User: A tryptophan sits right beside a cysteine in a loop of this target, a glutaredoxin domain-containing protein from Gammaproteobacteria, and a nanobody is set against that spot. What makes a design better here? The sequences are:
Target: MTDTKHRDPLSVQELIASSAHPVTLFSLSWCTYCHAAKQLFRQLNVACRVVELDTGEYREPVLNQRLRKELHHMTGSNTLPQVFVGAESVGGYTDTQAALRSGRLKKLLEPYAITLPAGSSR
Starting nanobody: DVQLVESGGGLVQAGGSLRVSCAASGRTFSLLAMGWFRQAPGKEREFVAAIILSDGSAYYADSVKGRFTISRDSAKNTVYLQMNSLKPEDTAVYYCAAERKTPDGGSYDESSIAYWGQGTQVTVSS

A model of the two together, with the target as the first chain:
Amino acid sequence: MTDTKHRDPLSVQELIASSAHPVTLFSLSWCTYCHAAKQLFRQLNVACRVVELDTGEYREPVLNQRLRKELHHMTGSNTLPQVFVGAESVGGYTDTQAALRSGRLKKLLEPYAITLPAGSSR
Amino acid sequence: DVQLVESGGGLVQAGGSLRVSCAASGRTFSLLAMGWFRQAPGKEREFVAAIILSDGSAYYADSVKGRFTISRDSAKNTVYLQMNSLKPEDTAVYYCAAERKTPDGGSYDESSIAYWGQGTQVTVSS
């Protein structure tokens, strides 16, 4: 039977896949554009999972370094924030703003955001 | 290099107002943002507010929204934190910080914030 003491190592893909929200935001608690990204999604009334890499369990050096390396592999960037819609990387804050202006963010959210709780917009 | 000098802290009654300021000097064109953090006794330092120097966009911790306003005077390379409706819970040392531009427009980690002020005490009496 399954050994409940063994857990798969946390990964970026697992953090995204386990989220109840279409948007996952990898963040630092102090960084200015990370706060800007949080504010953007609040203004859009889009729920997101915020993964803060500088707090809690994610401060542990081995896990932190592995998650950052994985983020770099997936995004091509070493910086935070990093925004995902489902498994699709949007990029950092400026990339997310550009995606909003171009309509790309809306298109990425269509399979997900149209299922948002009815009260979010009314 | 960049140097940050805070001023304006002090003692104020609950419900009152106070303004702290931070003047930056040196290679300030290399900065993305300036902001404020605070640390109360026995607590970890926490984000309060920050402003993007290029366009004046401002961001706030939830605990201070509606009460605090960050602003800048780009001619003086100075940012201000206007603190209204102060509560005893706002008592802390307030640190100015400056965040460097990066090639990707984001942040690597806390060590990538290149510059910290020495802090100014704000005390809110009940």

Model: That tryptophan is the target's W30, next to C31. Around it lie T32, Y33, H35, A36 and Q39 on one side and R68, N78, T79 and L80 on the other. In the starting design, the binder's F37, S107, E110 and I113 rest against W30, while E99 hydrogen-bonds to T32. Numbers simply count along each chain, not by an antibody scheme. Every structure and every binding effect discussed here is a computer's prediction, not a measurement.

User: Round one makes four swaps in CDR3: T102->Y + S107->A + S112->T + I113->D. What happens?

Model: T102->Y + S107->A + S112->T + I113->D is predicted to strengthen binding greatly, so all four swaps carry forward. Y102 now sits against the target's T79, which T102 did not reach, probably because tyrosine is larger. A107 keeps S107's contacts with W30 and C31 and its backbone pairing with L80. D113 still lies against W30, and T112, like S112, has no steady contact. The swaps come together, so none can claim the gain.

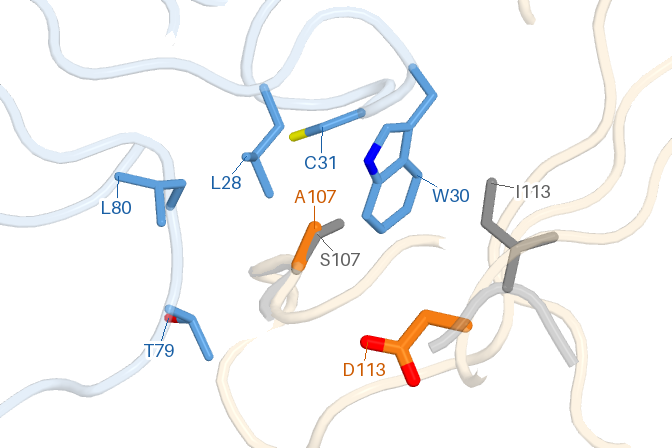
Close-up of S107->A and I113->D near the target's L28, W30, C31, T79 and L80, with old side chains gray, new ones orange and target residues blue. Here and below, any dashes link polar atoms that lie close in one sampled model; the discussion ignores those that don't recur across predictions.

User: Round two puts L32->W in CDR1 together with A107->I + D109->Y + E110->K in CDR3. Does that help?

Model: L32->W + A107->I + D109->Y + E110->K is expected to reduce affinity sharply, and the best design so far stays. L32 sits against the target's Y33, A107 against W30 and C31, and E110 against W30 with its negative charge near that of D54. D109 only grazes W30. With the swaps, the model settles on no reliable pose. Crowding is a possible reason, since W32, I107 and Y109 are all bulkier, and K110's opposite charge near D54 doesn't rescue the set.

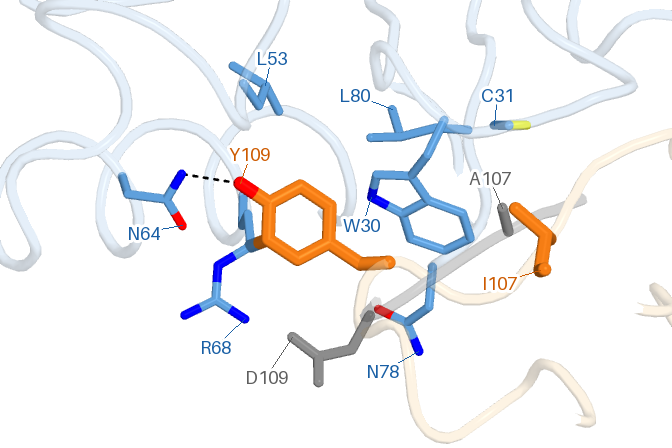
Close-up of A107->I and D109->Y, with W30, C31, L53, N64, R68, N78 and L80 of the target.

User: Round three is L32->F + A33->L in CDR1 and G105->M + G106->H in CDR3. What is the effect?

Model: L32->F + A33->L + G105->M + G106->H is predicted to be very harmful, and none of it is kept. Before the swaps, L32 lies against the target's Y33 and A33 against T32, while the two glycines come only marginally close, G105 to Y33 and G106 to T79 and L80. Afterwards the binding pose is too uncertain to read contacts from. All four new side chains are larger, so lost room may be the problem, but the round can't say at which position.

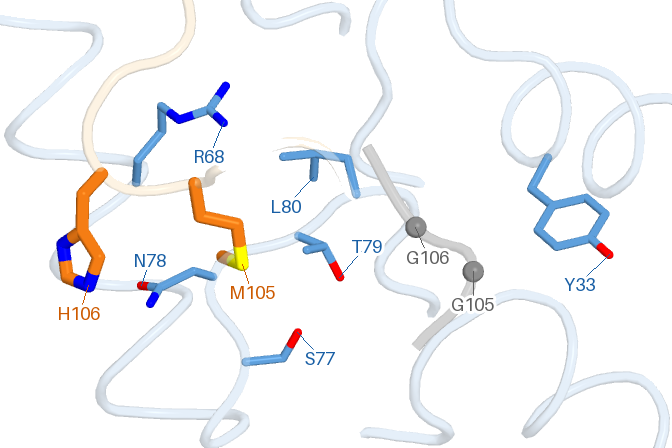
Close-up of G105->M and G106->H, laid onto the earlier pose, with Y33, R68, S77, N78, T79 and L80 of the target.

User: Round four pairs Y59->G in CDR2 with E99->T in CDR3. Which way does it go?

Model: Y59->G + E99->T is predicted to weaken binding greatly, so the best design so far is unchanged. Y59 covers the target's T32, A36 and Q39. E99 rests on W30 and C31, and its side chain hydrogen-bonds to both the backbone and the side chain of T32. The variant has no dependable modelled pose. Glycine offers no side chain to cover anything, and threonine is shorter than glutamate and uncharged, so either loss could contribute.

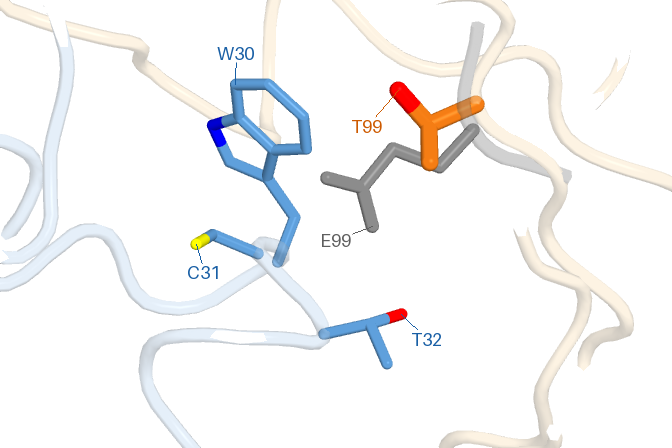
Close-up of E99->T, laid onto the earlier pose, with W30, C31 and T32 of the target.

User: Round five is A107->V + Y108->N, both in CDR3. Better or worse?

Model: Neither: A107->V + Y108->N is predicted to be harmless, with binding about the same, and the best design so far keeps A107 and Y108. V107 holds all of A107's contacts with the target's W30, C31 and L80. N108 keeps the backbone hydrogen bond to R68 and adds one from its side chain, but gives up Y108's contact with N78. That gain and loss may roughly cancel.

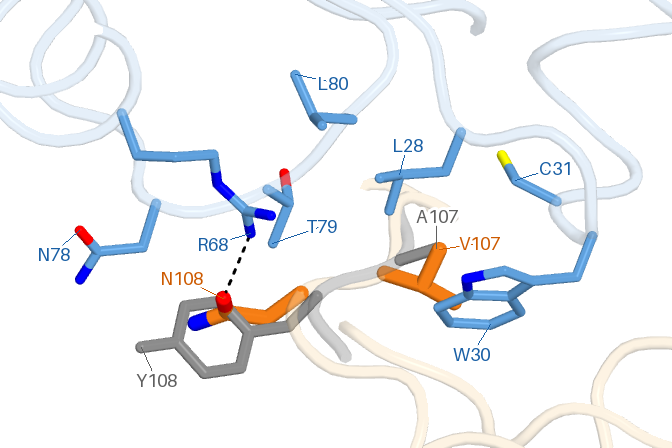
Close-up of A107->V and Y108->N, with L28, W30, C31, R68, N78, T79 and L80 of the target.

User: Round six brings larger side chains into CDR3: D104->L + A107->F + E110->W + A114->F. What do they do?

Model: D104->L + A107->F + E110->W + A114->F is expected to reduce affinity sharply, and is dropped. D104 hydrogen-bonds to the target's S77 and T79; L104, which has no polar group in its side chain, touches nothing steadily. F107 leaves W30 and C31 for R68, K69 and N78. W110 and F114 do stay against W30, but the whole pose shifts and E99 loses W30 and C31. Extra aromatic contact apparently doesn't make up for this.

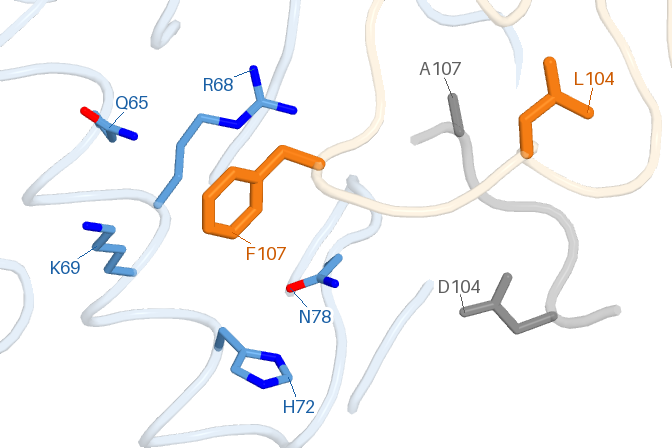
Close-up of A107->F and D104->L, with the old binder laid onto the new pose, and Q65, R68, K69, H72 and N78 of the target.

User: Round seven combines I52->R in CDR2 with E99->N + G106->F + A107->S in CDR3. And this one?

Model: I52->R + E99->N + G106->F + A107->S is predicted to be very harmful, so nothing carries forward. I52 sits against the target's Y33, and E99 holds T32 as before. The model no longer places the binder with confidence. Asparagine is shorter than glutamate and lacks its charge, which may cost the grip on T32. S107 is a less likely culprit alone, since the starting design has it too.

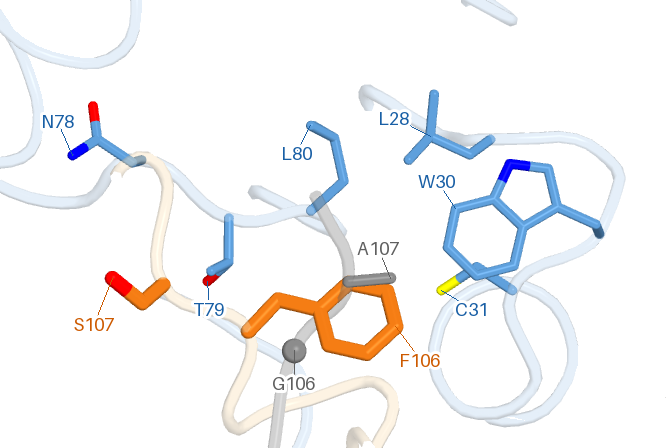
Close-up of A107->S and G106->F, laid onto the earlier pose, with L28, W30, C31, N78, T79 and L80 of the target.

User: Round eight is a smaller CDR3 change, G106->S + A107->S. Does it matter?

Model: Yes, G106->S + A107->S is predicted to weaken binding plainly, and the best design so far stands. A107's contacts with the target's W30 and C31 and its pairing with L80 all vanish, and both serines only skim N78. Losing that contact fits the weaker prediction. Yet S107 makes those same contacts in the starting design, so serine there isn't the whole story.

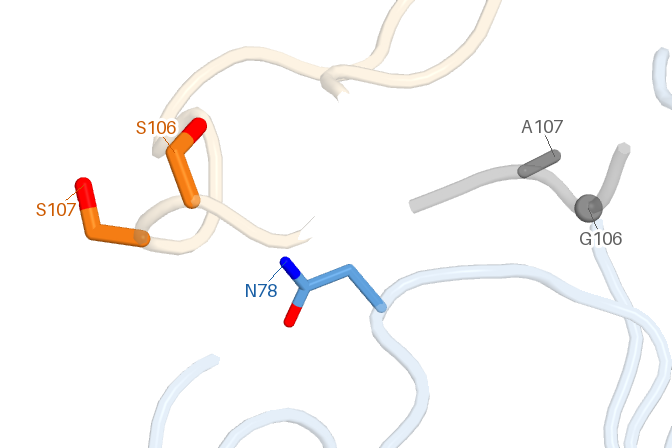
Close-up of A107->S and G106->S, with the old binder laid onto the new pose, and N78 of the target.

User: Round nine is E99->G + A107->S, again in CDR3. How does it fare?

Model: E99->G + A107->S is expected to reduce affinity by a large margin, and is not kept. E99 contributes contact with the target's W30 and C31 and hydrogen bonds to T32. Glycine has no side chain to replace any of that, a likely reason for the loss, though A107 changes too. No trustworthy pose emerges.

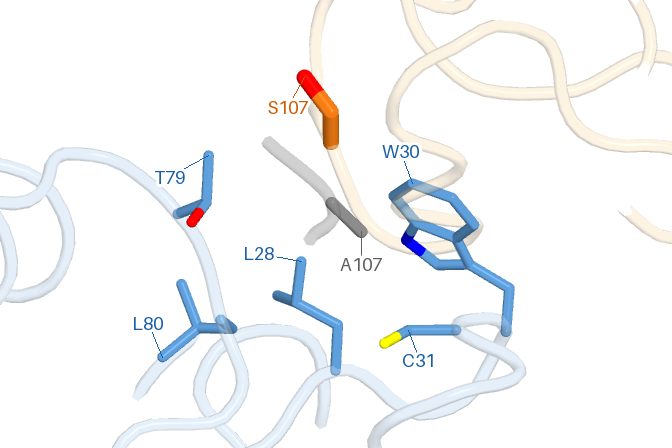
Close-up of A107->S, laid onto the earlier pose, with L28, W30, C31, T79 and L80 of the target.

User: Round ten is E99->G + Y102->F + G106->A + E110->L in CDR3. What now?

Model: E99->G + Y102->F + G106->A + E110->L is predicted to weaken binding greatly, leaving the best design so far in place. G99 again removes the side chain that holds the target's T32. F102 differs from Y102 only by a hydroxyl, and L110 takes away the negative charge near D54, but any relief there doesn't save the set. The modelled pose is unreliable, so the separate effects stay hidden.

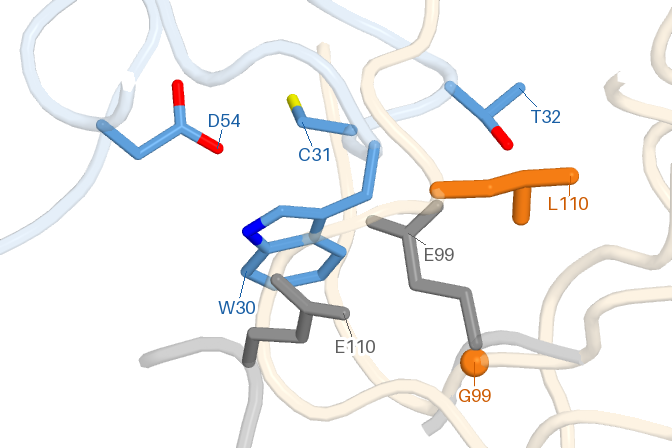
Close-up of E99->G and E110->L, laid onto the earlier pose, with W30, C31, T32 and D54 of the target.

User: Round eleven turns two CDR3 aspartates into phenylalanines, D109->F + D113->F. Does W30 welcome them?

Model: Not by this prediction: D109->F + D113->F is expected to be very harmful, and both aspartates stay. D113 lies against the target's W30, and D109 barely meets it. Two aromatic rings might seem natural partners for a tryptophan, yet the model finds no firm pose. The contacts don't explain why.

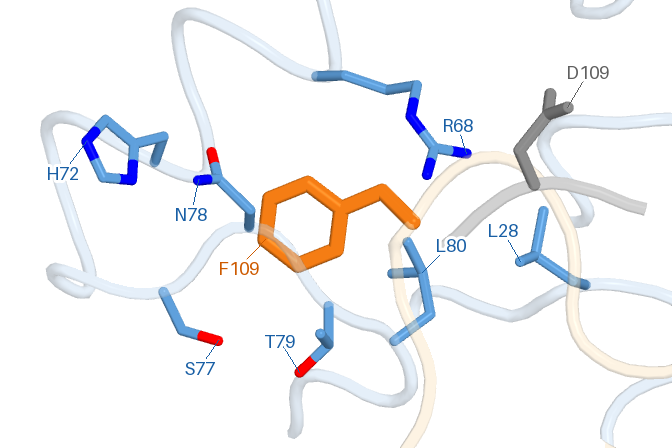
Close-up of D109->F, laid onto the earlier pose, with L28, R68, H72, S77, N78, T79 and L80 of the target.

User: Round twelve trades two tyrosines for aliphatic residues, Y59->I in CDR2 and Y102->L in CDR3. What does Y59->I + Y102->L do?

Model: Y59->I + Y102->L is predicted to strengthen binding plainly, and both swaps carry forward. I59 gives up the target's T32 but gains H35, while keeping A36 and Q39. A58 next door adds a backbone hydrogen bond to Q39. L102 only brushes T79, where Y102 had fuller contact. A compact, greasy side chain may suit the surface by H35 and A36, though the two swaps aren't separated.

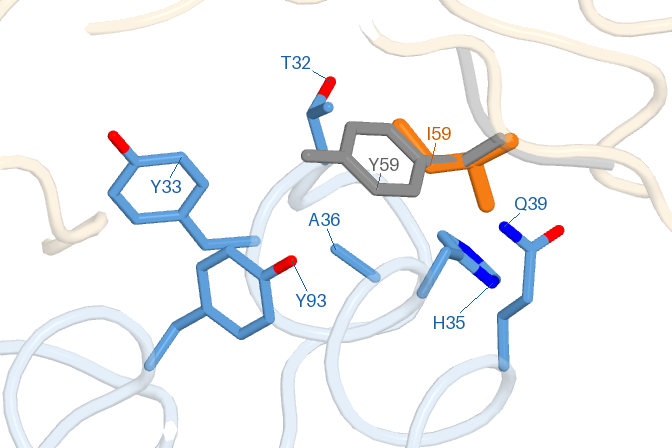
Close-up of Y59->I, with T32, Y33, H35, A36, Q39 and Y93 of the target.

User: Round thirteen is D104->S + G105->Y in CDR3. Is the tyrosine useful?

Model: D104->S + G105->Y is predicted to weaken binding greatly, so D104 and G105 remain. Y105 does find the target's R68, K69, H72 and N78, but the pose shifts. S104 loses D104's hydrogen bond to T79, and A107 loses W30, C31 and L80. The bulky ring probably disturbs the loop more than its new contacts repay.

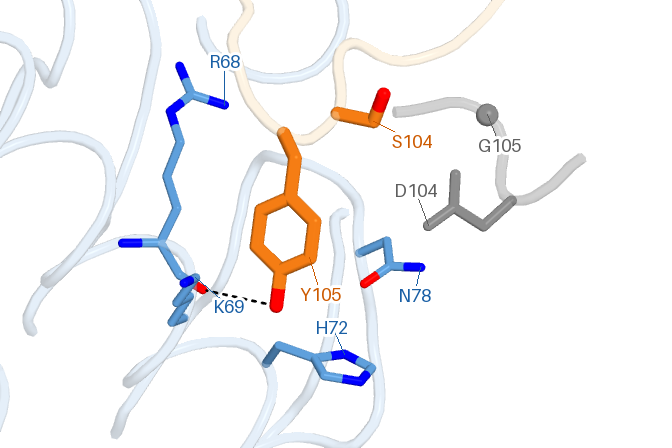
Close-up of G105->Y and D104->S, with the old binder laid onto the new pose, and R68, K69, H72 and N78 of the target.

User: Round fourteen is E99->D + G105->F, keeping the charge at 99. Is that enough?

Model: No, E99->D + G105->F is expected to reduce affinity sharply, and neither swap is kept. D99 retains the hydrogen bonds to the target's T32 but not the contact with W30 and C31, which fits its shorter side chain. F105 spreads over L71, H72, S77, N78, T79 and L80, yet the pose shifts, L32 loses Y33 and A107 loses W30.

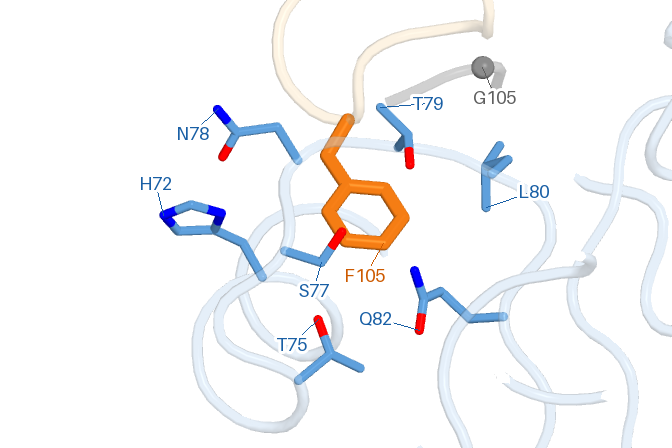
Close-up of G105->F, with the old binder laid onto the new pose, and H72, T75, S77, N78, T79, L80 and Q82 of the target.

User: Round fifteen has A50->K + I59->L in CDR2 and G105->P + E110->D in CDR3. What comes of it?

Model: A50->K + I59->L + G105->P + E110->D is predicted to be very harmful, and the best design so far holds. A50 just reaches the target's T32, where lysine brings a long, charged chain that may fit badly. I59->L and E110->D are milder changes in kind, but with no convincing pose the round can't clear or blame them.

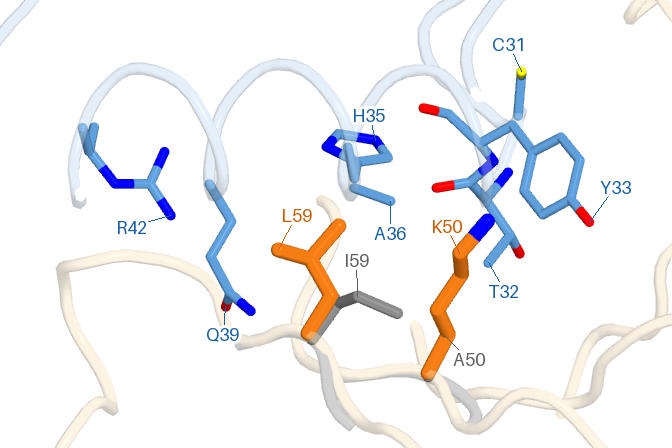
Close-up of I59->L and A50->K, laid onto the earlier pose, with C31, T32, Y33, H35, A36, Q39 and R42 of the target.

User: Round sixteen joins I59->T in CDR2 to D109->F in CDR3. What does the model say?

Model: I59->T + D109->F is predicted to weaken binding greatly, so it goes no further. T59 still touches the target's H35, A36 and Q39. F109 moves onto R68, N78, T79 and L80, while Y108 loses its contacts with R68 and N78, and E110 loses W30. The large ring may be displacing its neighbours.

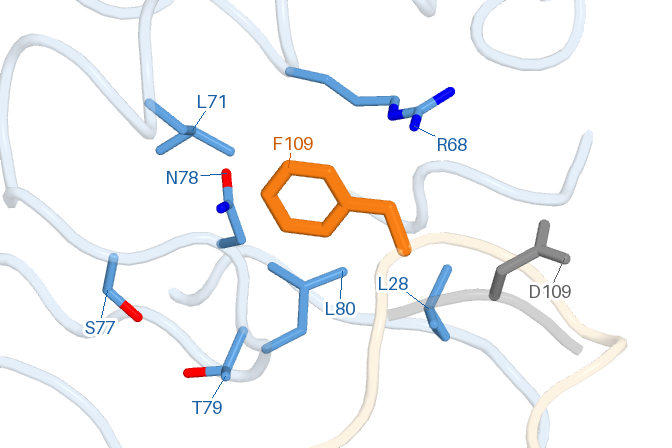
Close-up of D109->F, with the old binder laid onto the new pose, and L28, R68, L71, S77, N78, T79 and L80 of the target.

User: Round seventeen rewrites a CDR3 stretch: L102->P + P103->S + G106->S + A107->S. Does the loop tolerate it?

Model: It seems to: L102->P + P103->S + G106->S + A107->S is predicted to be harmless, with no real change, so the best design so far is retained. D104 and A107 lose their old contacts, but P102 meets the target's T79, the backbones of S106 and S107 hydrogen-bond to N78 and R68, and Y108 turns to L28, W30 and C31. The exchange may balance out.

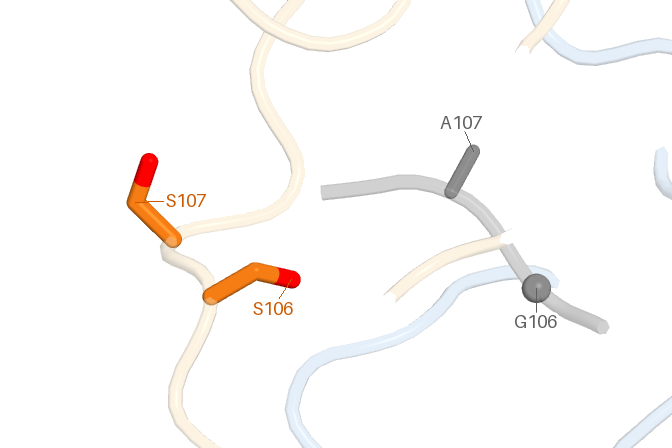
Close-up of A107->S and G106->S, with the old binder laid onto the new pose and no target residue close enough to be drawn.

User: Round eighteen is A33->M in CDR1 + D109->L in CDR3. What is the verdict?

Model: A33->M + D109->L is expected to reduce affinity sharply, and is not adopted. On paper it gains: M33 touches the target's Y33 as well as T32, and E110 forms a salt bridge with R68. But I52 loses Y33, E99 loses W30, and Y60 loses a backbone hydrogen bond to R42. The larger M33 may unsettle its neighbours, though the contacts alone don't account for so large a drop.

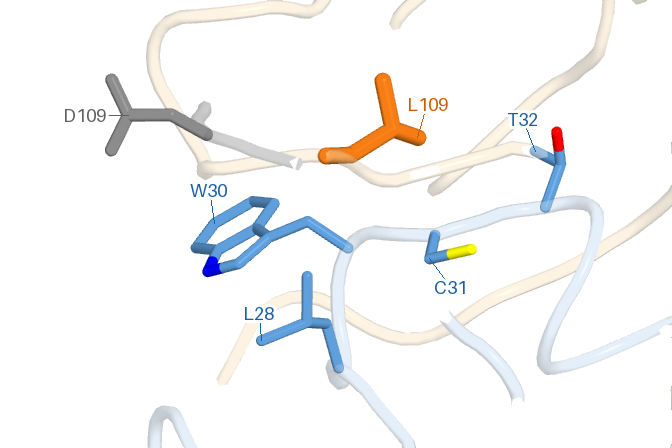
Close-up of D109->L, with L28, W30, C31 and T32 of the target.

User: So which design comes out on top?

Model: The one from round twelve, predicted to bind far more strongly than the start. It carries Y59->I, T102->L, S107->A, S112->T and I113->D.
Best design: DVQLVESGGGLVQAGGSLRVSCAASGRTFSLLAMGWFRQAPGKEREFVAAIILSDGSAIYADSVKGRFTISRDSAKNTVYLQMNSLKPEDTAVYYCAAERKLPDGGAYDESTDAYWGQGTQVTVSS

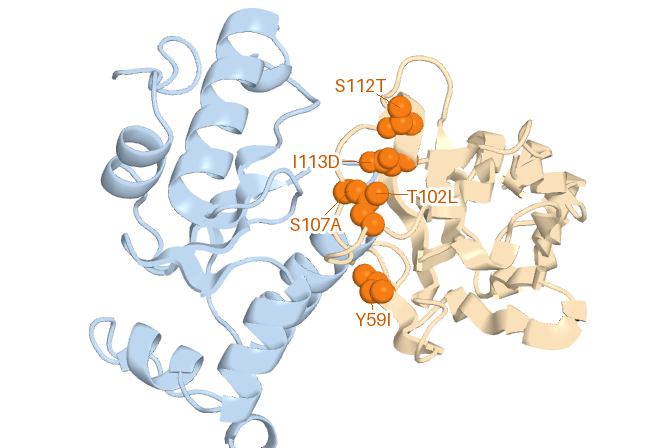
The whole complex, target pale blue and binder pale orange, with side chains that differ from the start as orange spheres.

User: What does this target want from a binder, then?

Model: The predictions favor a glutamate at 99, long enough to rest on W30 and C31 while hydrogen-bonding to T32. Threonine, asparagine, glycine and aspartate there all appear in rounds with large predicted losses, though always beside other swaps. At 59 they favor isoleucine against H35, A36 and Q39. At 107 a small residue looks best: alanine, or valine at little cost, while serine's result depends on its company.

Keep L32 near Y33, A33 near T32, and E110 against W30, since every round that changes them fares badly. D104's bond to T79 looks useful, but round seventeen loses it without predicted cost. Position 113 meets W30 as either isoleucine or aspartate.

Avoid bulk at 105 and 109. Large side chains there can win new contacts around R68 and N78, yet every such round is predicted to be much weaker. Because swaps arrive in groups, these are leanings to test one at a time, not settled rules. The broader lesson is that keeping the contacts around W30 and T32 together seems to matter more than adding new ones elsewhere.